# Antibody variants against a sigma-70 region 4 protein

A lone tyrosine stands out on the helical face of this target, an RNA polymerase sigma-70 region 4 domain-containing protein. It shares the site with acidic, basic and aliphatic side chains, and the binder facing them was an antibody Fv.

Target: MTKKKLKQHGALKREIDLIDKKLDQLYDRQKNIPTVLGKVKGSSPEFPYIETRPTVYMDEPGESDQIKKLIRMKTSRKITAMGAVLEIEEFIAAIPDSTARQIFEMTFLEEKKQQEVADQVGYSRSRISQIISEYLKD

Starting Fv: VH: EVQLVQSGAEVKKPGSSVKVSCKASGGTSNFLIISWVRQAPGQGLEWMGVIDTGIGIINYAQKFQGRVTITADESTSTAYMELSSLRSEDTAVYYCARLSRPSYYIAYWGQGTLVTVSS VL: NFMLTQPHSVSESPGKTVTISCTRSSGSFRDLFVQWYQQRPGSAPTTVIYEYKKRPSGVPDRFSGSIDSSSNSASLTISGLKTEDEADYYCQSSDYEALTSVFGGGTKLTVL

A model of the two together, with the target as the first chain:
């Protein structure tokens, strides 16, 4: 686990929220695709063309398929981002020392400034940085 | 807000079919994402299948493949589940459930429809 | 093609905390579409957790969910147990791309 990866937690969660909004918008666009009147000719030579030509309502081709593709792509990205968030949260939850775990939670999950974290736990900013470095493999 | 109202209880003979309806009201979308779940007496929940009219997907659990047909009518906001070749072990409460986007979790459950299969 | 295994029953006293496990037999919970449902006797189920840890509106925050990737399991935790929490609890795992789903066998929670 690296410090750079831990710092992505907030950005990943915001990305997930944005993806959710985009998925809702894409579903609304799918709902609003105009229905195009299509005609299907029968193959029976015994009937007049008008009687064998039923009206069939269809979505506009191509746009519906592209919206569905975008939905699948955004869903896949959401799953990847959720997995990265879980990995970060599991790493922090596994920290055995209570004070160190709280420092990681405040710094990386709550995105507090190092001075605010230092004030809350009663340490210097230098000590906060030292504790963070002790748990990272960078 | 969103309600799912199912058709009434049914008593069926073995070998026959049943078609349960599920009318959605109070939603904000014309699209229907409806899952069907059953529960035999004293048993757990069993997923049967799903229809998503928004992206044109219908999927069934392997156990029911070939016996279940799930359809929807977007104009009436109604989904249907038809189960054929009924057996006594198909006696259960059948639930429709509306999935919420974008995560496809079950947000709303119907009241359930008891289907009793007896000779 | 996977199974979800839950304990058949759990019990605990009011005010205490209980955890109900859900273990996936194959594949990974990395898809993270794990839901938890509460069913009181004679009632339709209701959703208490979705996307492994999220609560629908109206569900109290004493209900929480988690995943343990190393054991391929999900957990529902109910703190501050109340007698009205006595119910059956089901986990569910969904495949978001295929729109398929599997339920666990259910866990009966008794609040003594």
């Amino acid at each position: 686990m690296t410090k750079k990866k831990l710092k992505q937690h907030g950005a990943l969660k915001r990305e997930i929220d944005l993806i959710d909004k985009k998925l809702d918008q894409l579903y609304d666009r799918q709902k609003n695709i105009p229905t195009v009147l299509g005609k299907v000719k029968g193959s029976s030579p015994e009937f007049p063309y008008i009687e064998t030509r039923p009206t069939v309502y269809m979505d506009e081709p191509g746009e519906s398929d592209q919206i569905k593709k975008l939905i699948r792509m955004k869903t896949s990205r959401k799953i990847t981002a959720m997995g990265a968030v879980l990995e970060i949260e599991e790493f922090i939850a596994a920290i055995p020392d209570s004070t160190a775990r709280q420092i990681f939670e405040m710094t990386f999950l709550e995105e507090k400034k190092q001075q605010e974290v230092a004030d809350q736990v009663g340490y210097s900013r230098s000590r906060i940085s030292q504790i963070i470095s002790e748990y990272l493999k960078d | 807000e969103v309600q799912l109202v199912q058709s009434g209880a049914e008593v069926k003979k073995p070998g026959s079919s049943v078609k349960v309806s599920c009318k959605a009201s109070g939603g904000t979308s014309n699209f229907l994402i409806i899952s069907w779940v059953r529960q035999a007496p004293g048993q757990g929940l069993e997923w049967m299948g799903v229809i998503d009219t928004g992206i044109g997907i219908i999927n069934y659990a392997q156990k029911f493949q070939g016996r279940v047909t799930i359809t929807a009518d977007e104009s009436t906001s109604t989904a249907y589940m038809e189960l054929s070749s009924l057996r006594s072990e198909d006696t259960a409460v059948y639930y429709c459930a509306r999935l919420s986007r974008p995560s496809y979790y079950i947000a709303y459950w119907g009241q359930g429809t008891l289907v009793t299969v007896s000779s | 093609n996977f199974m979800l295994t839950q304990p058949h029953s759990v019990s605990e006293s009011p005010g205490k905390t209980v955890t109900i496990s859900c273990t996936r037999s194959s594949g990974s919970f990395r898809d993270l579409f794990v839901q938890w449902y509460q069913q009181r006797p004679g009632s339709a189920p209701t959703t208490v957790i979705y996307e492994y840890k999220k609560r629908p509106s109206g569900v109290p925050d004493r209900f929480s969910g988690s995943i343990d990737s190393s054991s391929n399991s999900a957990s529902l935790t109910i703190s501050g147990l109340k007698t009205e929490d006595e119910a059956d609890y089901y986990c569910q795992s969904s495949d978001y791309e295929a729109l398929t789903s599997v339920f666990g066998g259910g866990t009966k929670l008794t609040v003594l």

Every structure and outcome here was computed, not measured in an assay. Numbering is sequential along each chain; binder residues carry VH or VL, and unlabelled residues are the target's. Each variant was compared with the template, the best design up to that point.

Initially, VH loops surrounded the tyrosine, Y27, and reached D20, L23, Q30 and K31. VL lay along the helix from T75 to E90, forming salt bridges with K78 and E89.

## VH N30E + VH I55W + VL L32M

Predicted binding strength for this variant was far lower than for the starting Fv. VH N30 had rested on K31 and VL L32 on M82, while VH I55 lay against Y27 with a backbone hydrogen bond to K68. The variant could not be placed reliably, so crowding by the bulky tryptophan is only a guess.

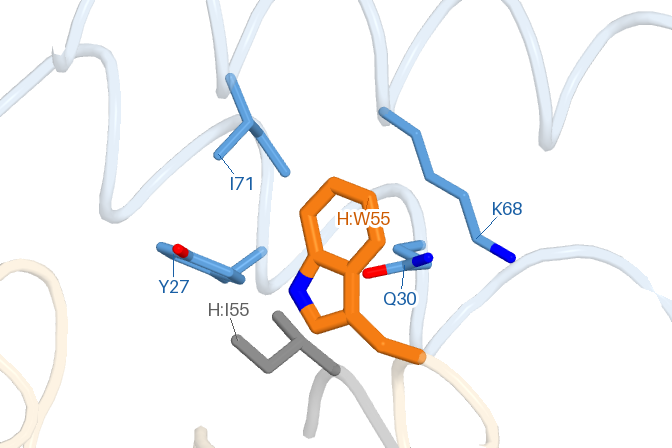
VH I55W near Y27, Q30, K68 and I71, with the old side chain gray, the new one orange and target residues blue. Only one of the repeated predictions is pictured each time, with dashes for its possible hydrogen bonds; the text goes by what most predictions agree on, which may be fewer bonds.

## VH N30T + VL K53Y

Computed affinity roughly matched the template's, and neither swap was kept. VH T30 let go of K31. VL Y53 leaned on M82, giving up the lysine's salt bridge to E89 but also its unfavorable approach to K13. The Fv shifted and rearranged its contacts around Y27, so gains and losses may have cancelled.

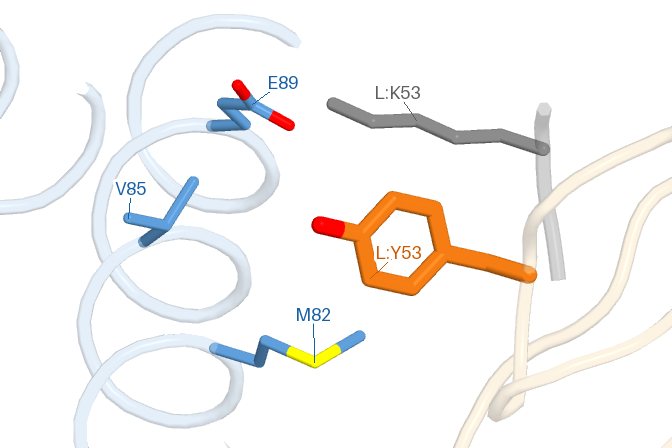
VL K53Y beside M82, V85 and E89.

## VH R101P + VL L99F

These swaps made a tighter binder in the prediction, and it became the template. VH P101 lay against Y27 as the arginine had, while VL F99 reached R72, where the leucine had found no stable partner. Elsewhere, VH D52 gained a hydrogen bond to Y27 and VH I55 met I71. Proline may have steadied the loop, and aromatic rings sit well against arginine, but neither swap was tested alone.

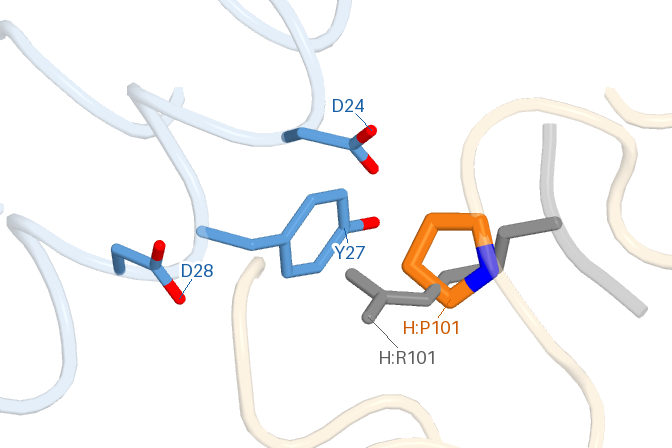
VH R101P with D24, Y27 and D28.

## VH N30G + VH G56D + VH P102H

When these swaps were applied, modelled binding strengthened, and all three were carried forward. VH D56 formed a salt bridge with K68, which the glycine had only grazed. VH H102 hydrogen-bonded to D24 and the backbone of D20, although the proline's contact with L23 went. VH position 30 stayed marginal. VL Y52 also gained a hydrogen bond to E89, while VL L32 left M82. Better partners for the target's charged groups plausibly explain the net gain.

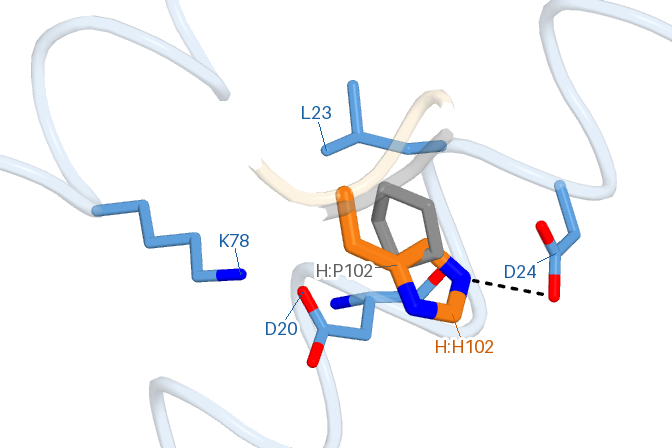
VH P102H among D20, L23, D24 and K78.

## VH H102N + VL E51V

With this pair, the Fv was expected to bind far less avidly. VH H102 had bonded to D20 and D24, and VL E51 had paired with K78 while lying against M82. No dependable complex emerged. Valine cannot form that salt bridge and asparagine has less reach than histidine, so either could have contributed.

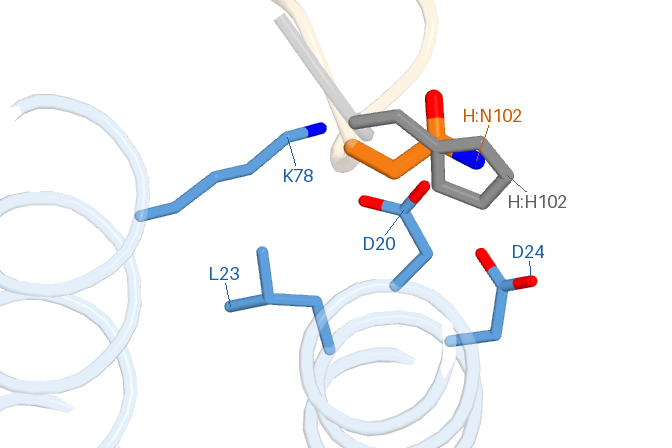
VH H102N with D20, L23, D24 and K78.

## VH F31Q + VH H102Y + VH S103Q

Predicted binding strength fell far below the template's. VH F31 had covered Y27 and K31, VH H102 had engaged D20 and D24, and VH S103 had just brushed K78. The new arrangement was too uncertain to read, though removing a ring from Y27 while enlarging two adjacent CDR-H3 residues could have spoiled the fit.

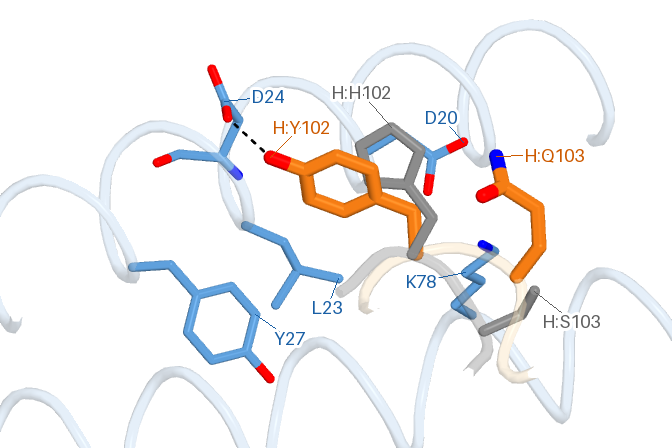
VH H102Y + VH S103Q near D20, L23, D24, Y27 and K78.

## VH H102P + VH Y104G + VL D31S

Computed affinity increased, and this variant became the template. The restored VH P102 gave up histidine's hydrogen bonds and sat on D24 and Y27. VH S103 now settled against D20 and L23, with a backbone hydrogen bond to D24. VH Y104 had only skimmed Y27; glycine made no lasting contact but perhaps let the loop rearrange. VL S31 sat closer against I79, a hydrophobic neighbor likely to tolerate serine better than aspartate. In exchange, VH P101 left Y27, VL F33 left M82 and VL Y52 eased off L86.

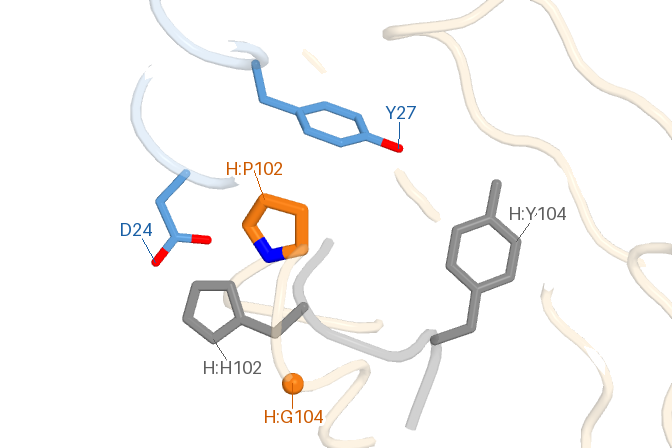
VH H102P + VH Y104G by D24 and Y27, with the old binder laid onto the new pose.

## VH G30D + VL L32F + VL E97L

These swaps gave a predicted looser binder. VL F32 lost the leucine's hold on M82 and L86. VL L97 lay along T75, S76 and I79 but could not keep glutamate's hydrogen bond to S76, and VH D30 remained peripheral. VH S103 also withdrew from D20, L23 and D24. Gains elsewhere, including a salt bridge from VL R30 to E90, apparently did not compensate.

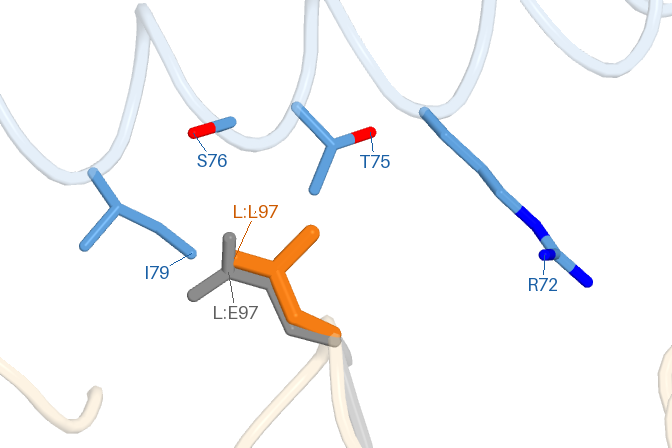
VL E97L with R72, T75, S76 and I79.

## VH S29I + VH G54D + VL F33Y

When these went in, modelled binding weakened sharply, leaving no trustworthy complex. VH S29 had been marginal, but VH G54 had made a backbone hydrogen bond to Q30, and VL F33 had pressed on K78 and I79. A side chain in place of glycine may have strained CDR-H2, or the added hydroxyl may have fitted poorly beside I79.

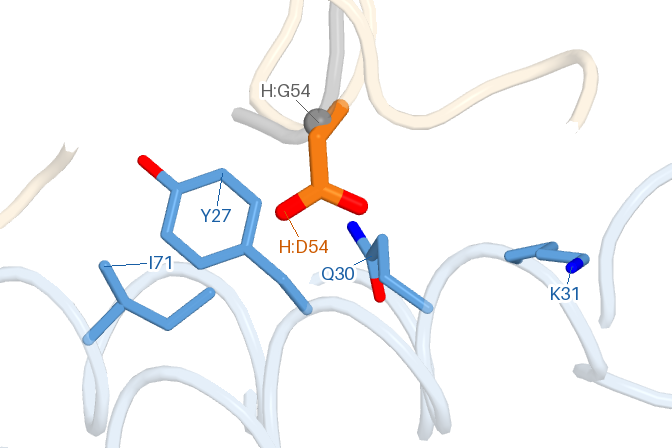
VH G54D near Y27, Q30, K31 and I71, with the variant laid onto the earlier design's pose.

## VH S29H + VH D56E + VL R30K

With these swaps, the Fv was predicted to bind much as before, so the template stood. VH E56 preserved the salt bridge to K68, suggesting that the flexible lysine accepts either acid. VH H29 lost only glancing contacts with D28 and K31, and VL K30 grazed I79 as the arginine had.

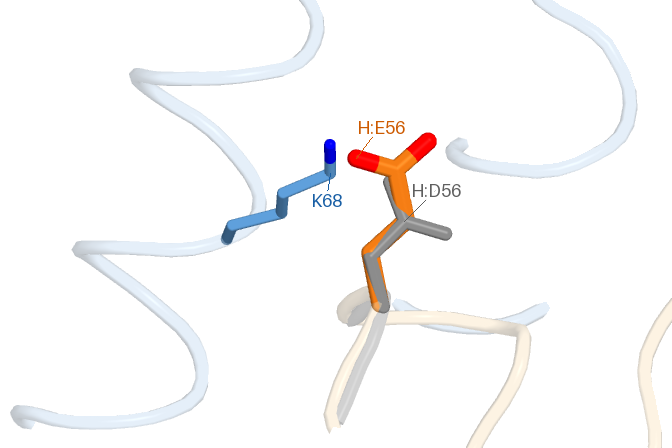
VH D56E opposite K68.

## VH S29R + VH S103H + VL K53G

Predicted binding strength was lower than the template's. VH R29 gained salt bridges to D24 and D28, but VH H103 lost the serine's close fit against D20, L23 and D24, and neighboring VH P102 came off D24 and Y27. VL G53 gave up the bridge to E89. The new charge pairs seemingly could not cover those losses.

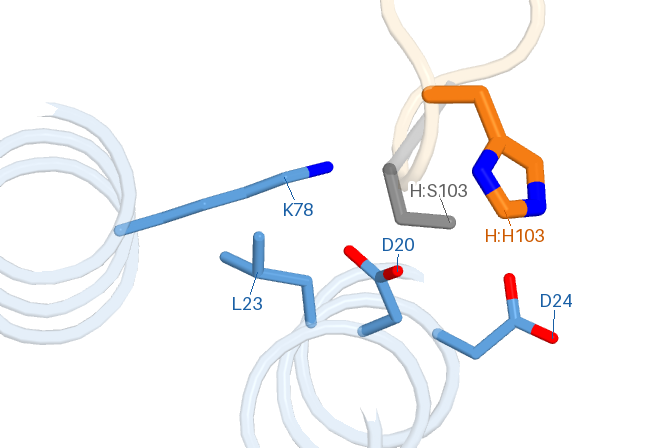
VH S103H with D20, L23, D24 and K78.

## VH S29D + VH I33L + VH D52Q

Computed affinity decreased greatly. VH I33 and VH D52 had both pressed against Y27; the leucine lost touch, and the glutamine kept only a hydrogen bond. VH D29 found no partner. The Fv shifted, carrying VH P102 from D24 and Y27 over to I79 and M82, which suggests that close packing around the tyrosine helped set its orientation.

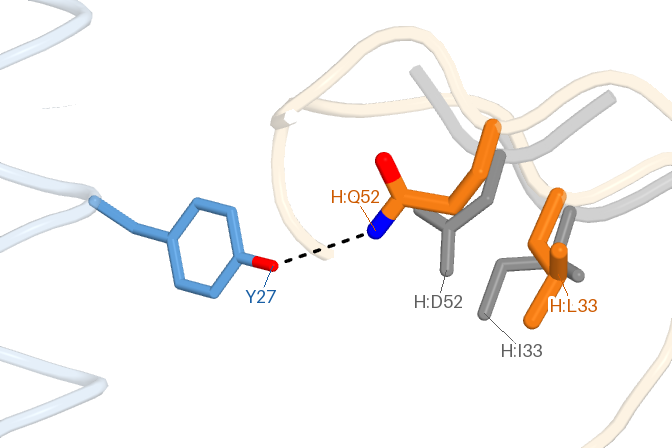
VH D52Q + VH I33L around Y27, with the old binder laid onto the new pose.

## VH S103G + VL Y52S + VL K53S

This set made a far looser binder in the prediction, and none of the smaller residues held the target. Gone were the contacts of VH S103 around D24, the light touch of VL Y52 on M82, L86 and E89, and the VL K53 bridge to E89. VH P102 also left Y27. Trimming both chains together probably removed too much support.

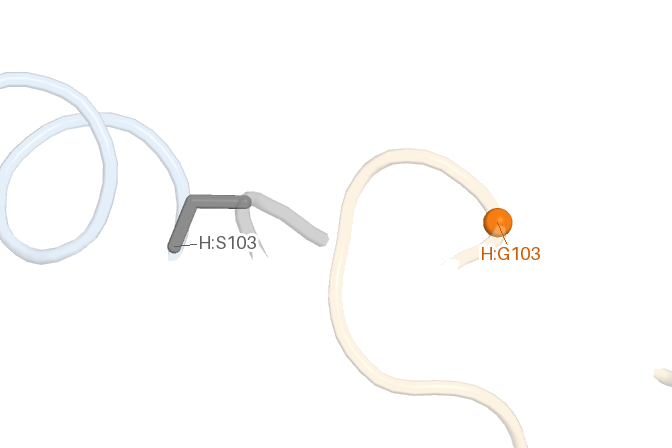
VH S103G, with the old binder laid onto the new pose and no target residue near enough to draw.

## VH I57W + VH S103R

When this pair was introduced, modelled binding weakened severely, and the Fv had no reliable placement. VH I57 had only brushed R72, whereas VH S103 had nestled against D20, L23 and D24. Arginine would complement those aspartates in charge but may have been too large; the tryptophan could also have interfered.

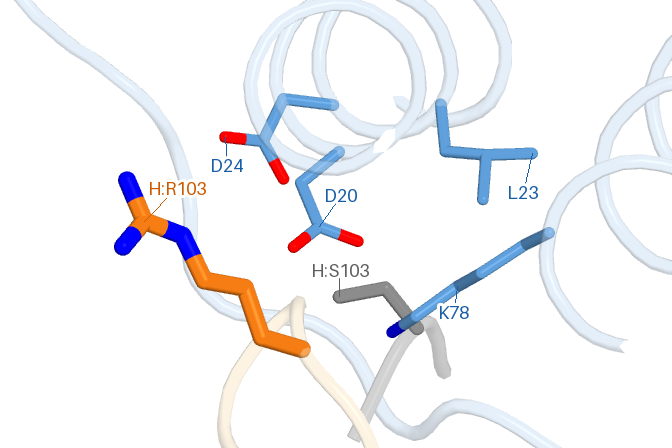
VH S103R near D20, L23, D24 and K78.

## VH F31W + VH Y105T

With these swaps, the Fv was expected to bind less avidly. VH W31 still lay on Y27, while VH T105 lost the tyrosine's faint contacts with Y27 and T75. VL K54 also came near K78, a possible repulsion. These modest changes do not clearly explain the drop.

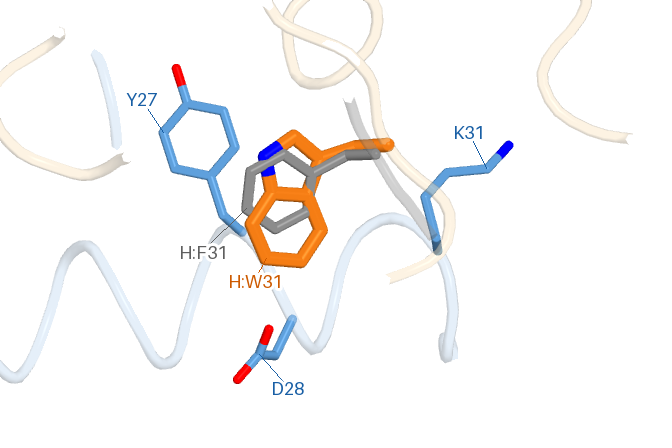
VH F31W beside Y27, D28 and K31.

## VH G30N + VL S31G

Predicted binding strength was about level with the template's, and the pair was not kept. VH N30 rested more fully on K31, while VL G31 only skimmed I79 and M82, where serine had sat against I79. Either the changes offset each other or neither mattered much.

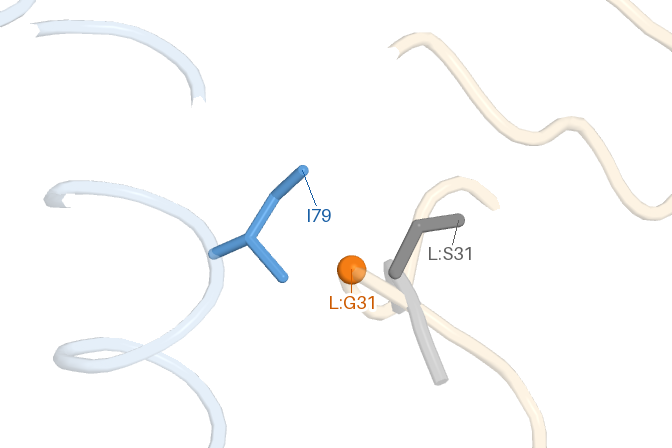
VL S31G next to I79.

## VH P102H + VL S31G

Computed affinity decreased. VH H102 hydrogen-bonded to D24 but lost proline's contact with Y27, and VH S103 pulled away from D20, L23 and D24. VL G31 again loosened from I79, but it had been tolerated in the previous variant, making histidine the likelier cause. The same VH swap had earlier been part of an improvement, before VH S103 settled in, so its effect may depend on the surrounding loop.

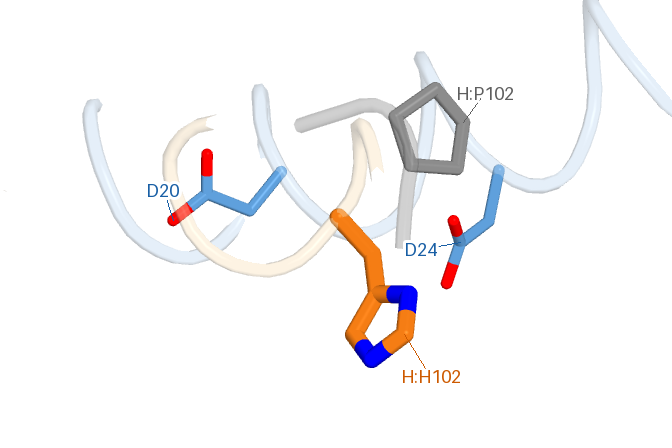
VH P102H by D20 and D24, with the old binder laid onto the new pose.

## The best design and what the target wants

The best design was the template formed by VH H102P + VH Y104G + VL D31S. Its net changes from the start were VH N30G + VH G56D + VH R101P + VH Y104G + VL D31S + VL L99F. It was predicted to bind far better than the starting Fv, with a confidently modelled interface.

Final Fv: VH: EVQLVQSGAEVKKPGSSVKVSCKASGGTSGFLIISWVRQAPGQGLEWMGVIDTGIDIINYAQKFQGRVTITADESTSTAYMELSSLRSEDTAVYYCARLSPPSGYIAYWGQGTLVTVSS VL: NFMLTQPHSVSESPGKTVTISCTRSSGSFRSLFVQWYQQRPGSAPTTVIYEYKKRPSGVPDRFSGSIDSSSNSASLTISGLKTEDEADYYCQSSDYEAFTSVFGGGTKLTVL

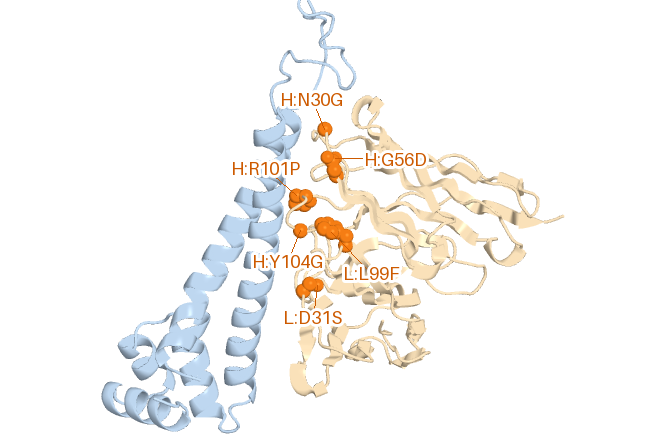
The whole final complex, with the target pale blue, the binder pale orange and side chains that differ from the start as orange spheres.

The predictions favor enclosing Y27 with the nonpolar VH F31, VH I33 and VH P102, plus a hydrogen bond from VH D52. Beside it, they favor a small polar serine at VH 103 against D20, L23 and D24, glycine at VH 54 by Q30, and VH I55 on K68 and I71. Either acid at VH 56 can pair with K68.

Along the other helix, they favor the hydrophobic VL L32 and VL F33 over I79, M82 and L86. Around these sit salt bridges from VL E51 to K78 and VL K53 to E89, and hydrogen bonds from VL E97 to S76 and VL S69 to E90. VH position 30 appeared tolerant, and a variant with tyrosine at VL 53 held level.

The predictions argue against enlarging or removing the VH S103 side chain, loosening the packing around Y27, or dropping a salt bridge with no contact in its place. Because the swaps came in groups, these preferences remain inferences rather than effects of single residues.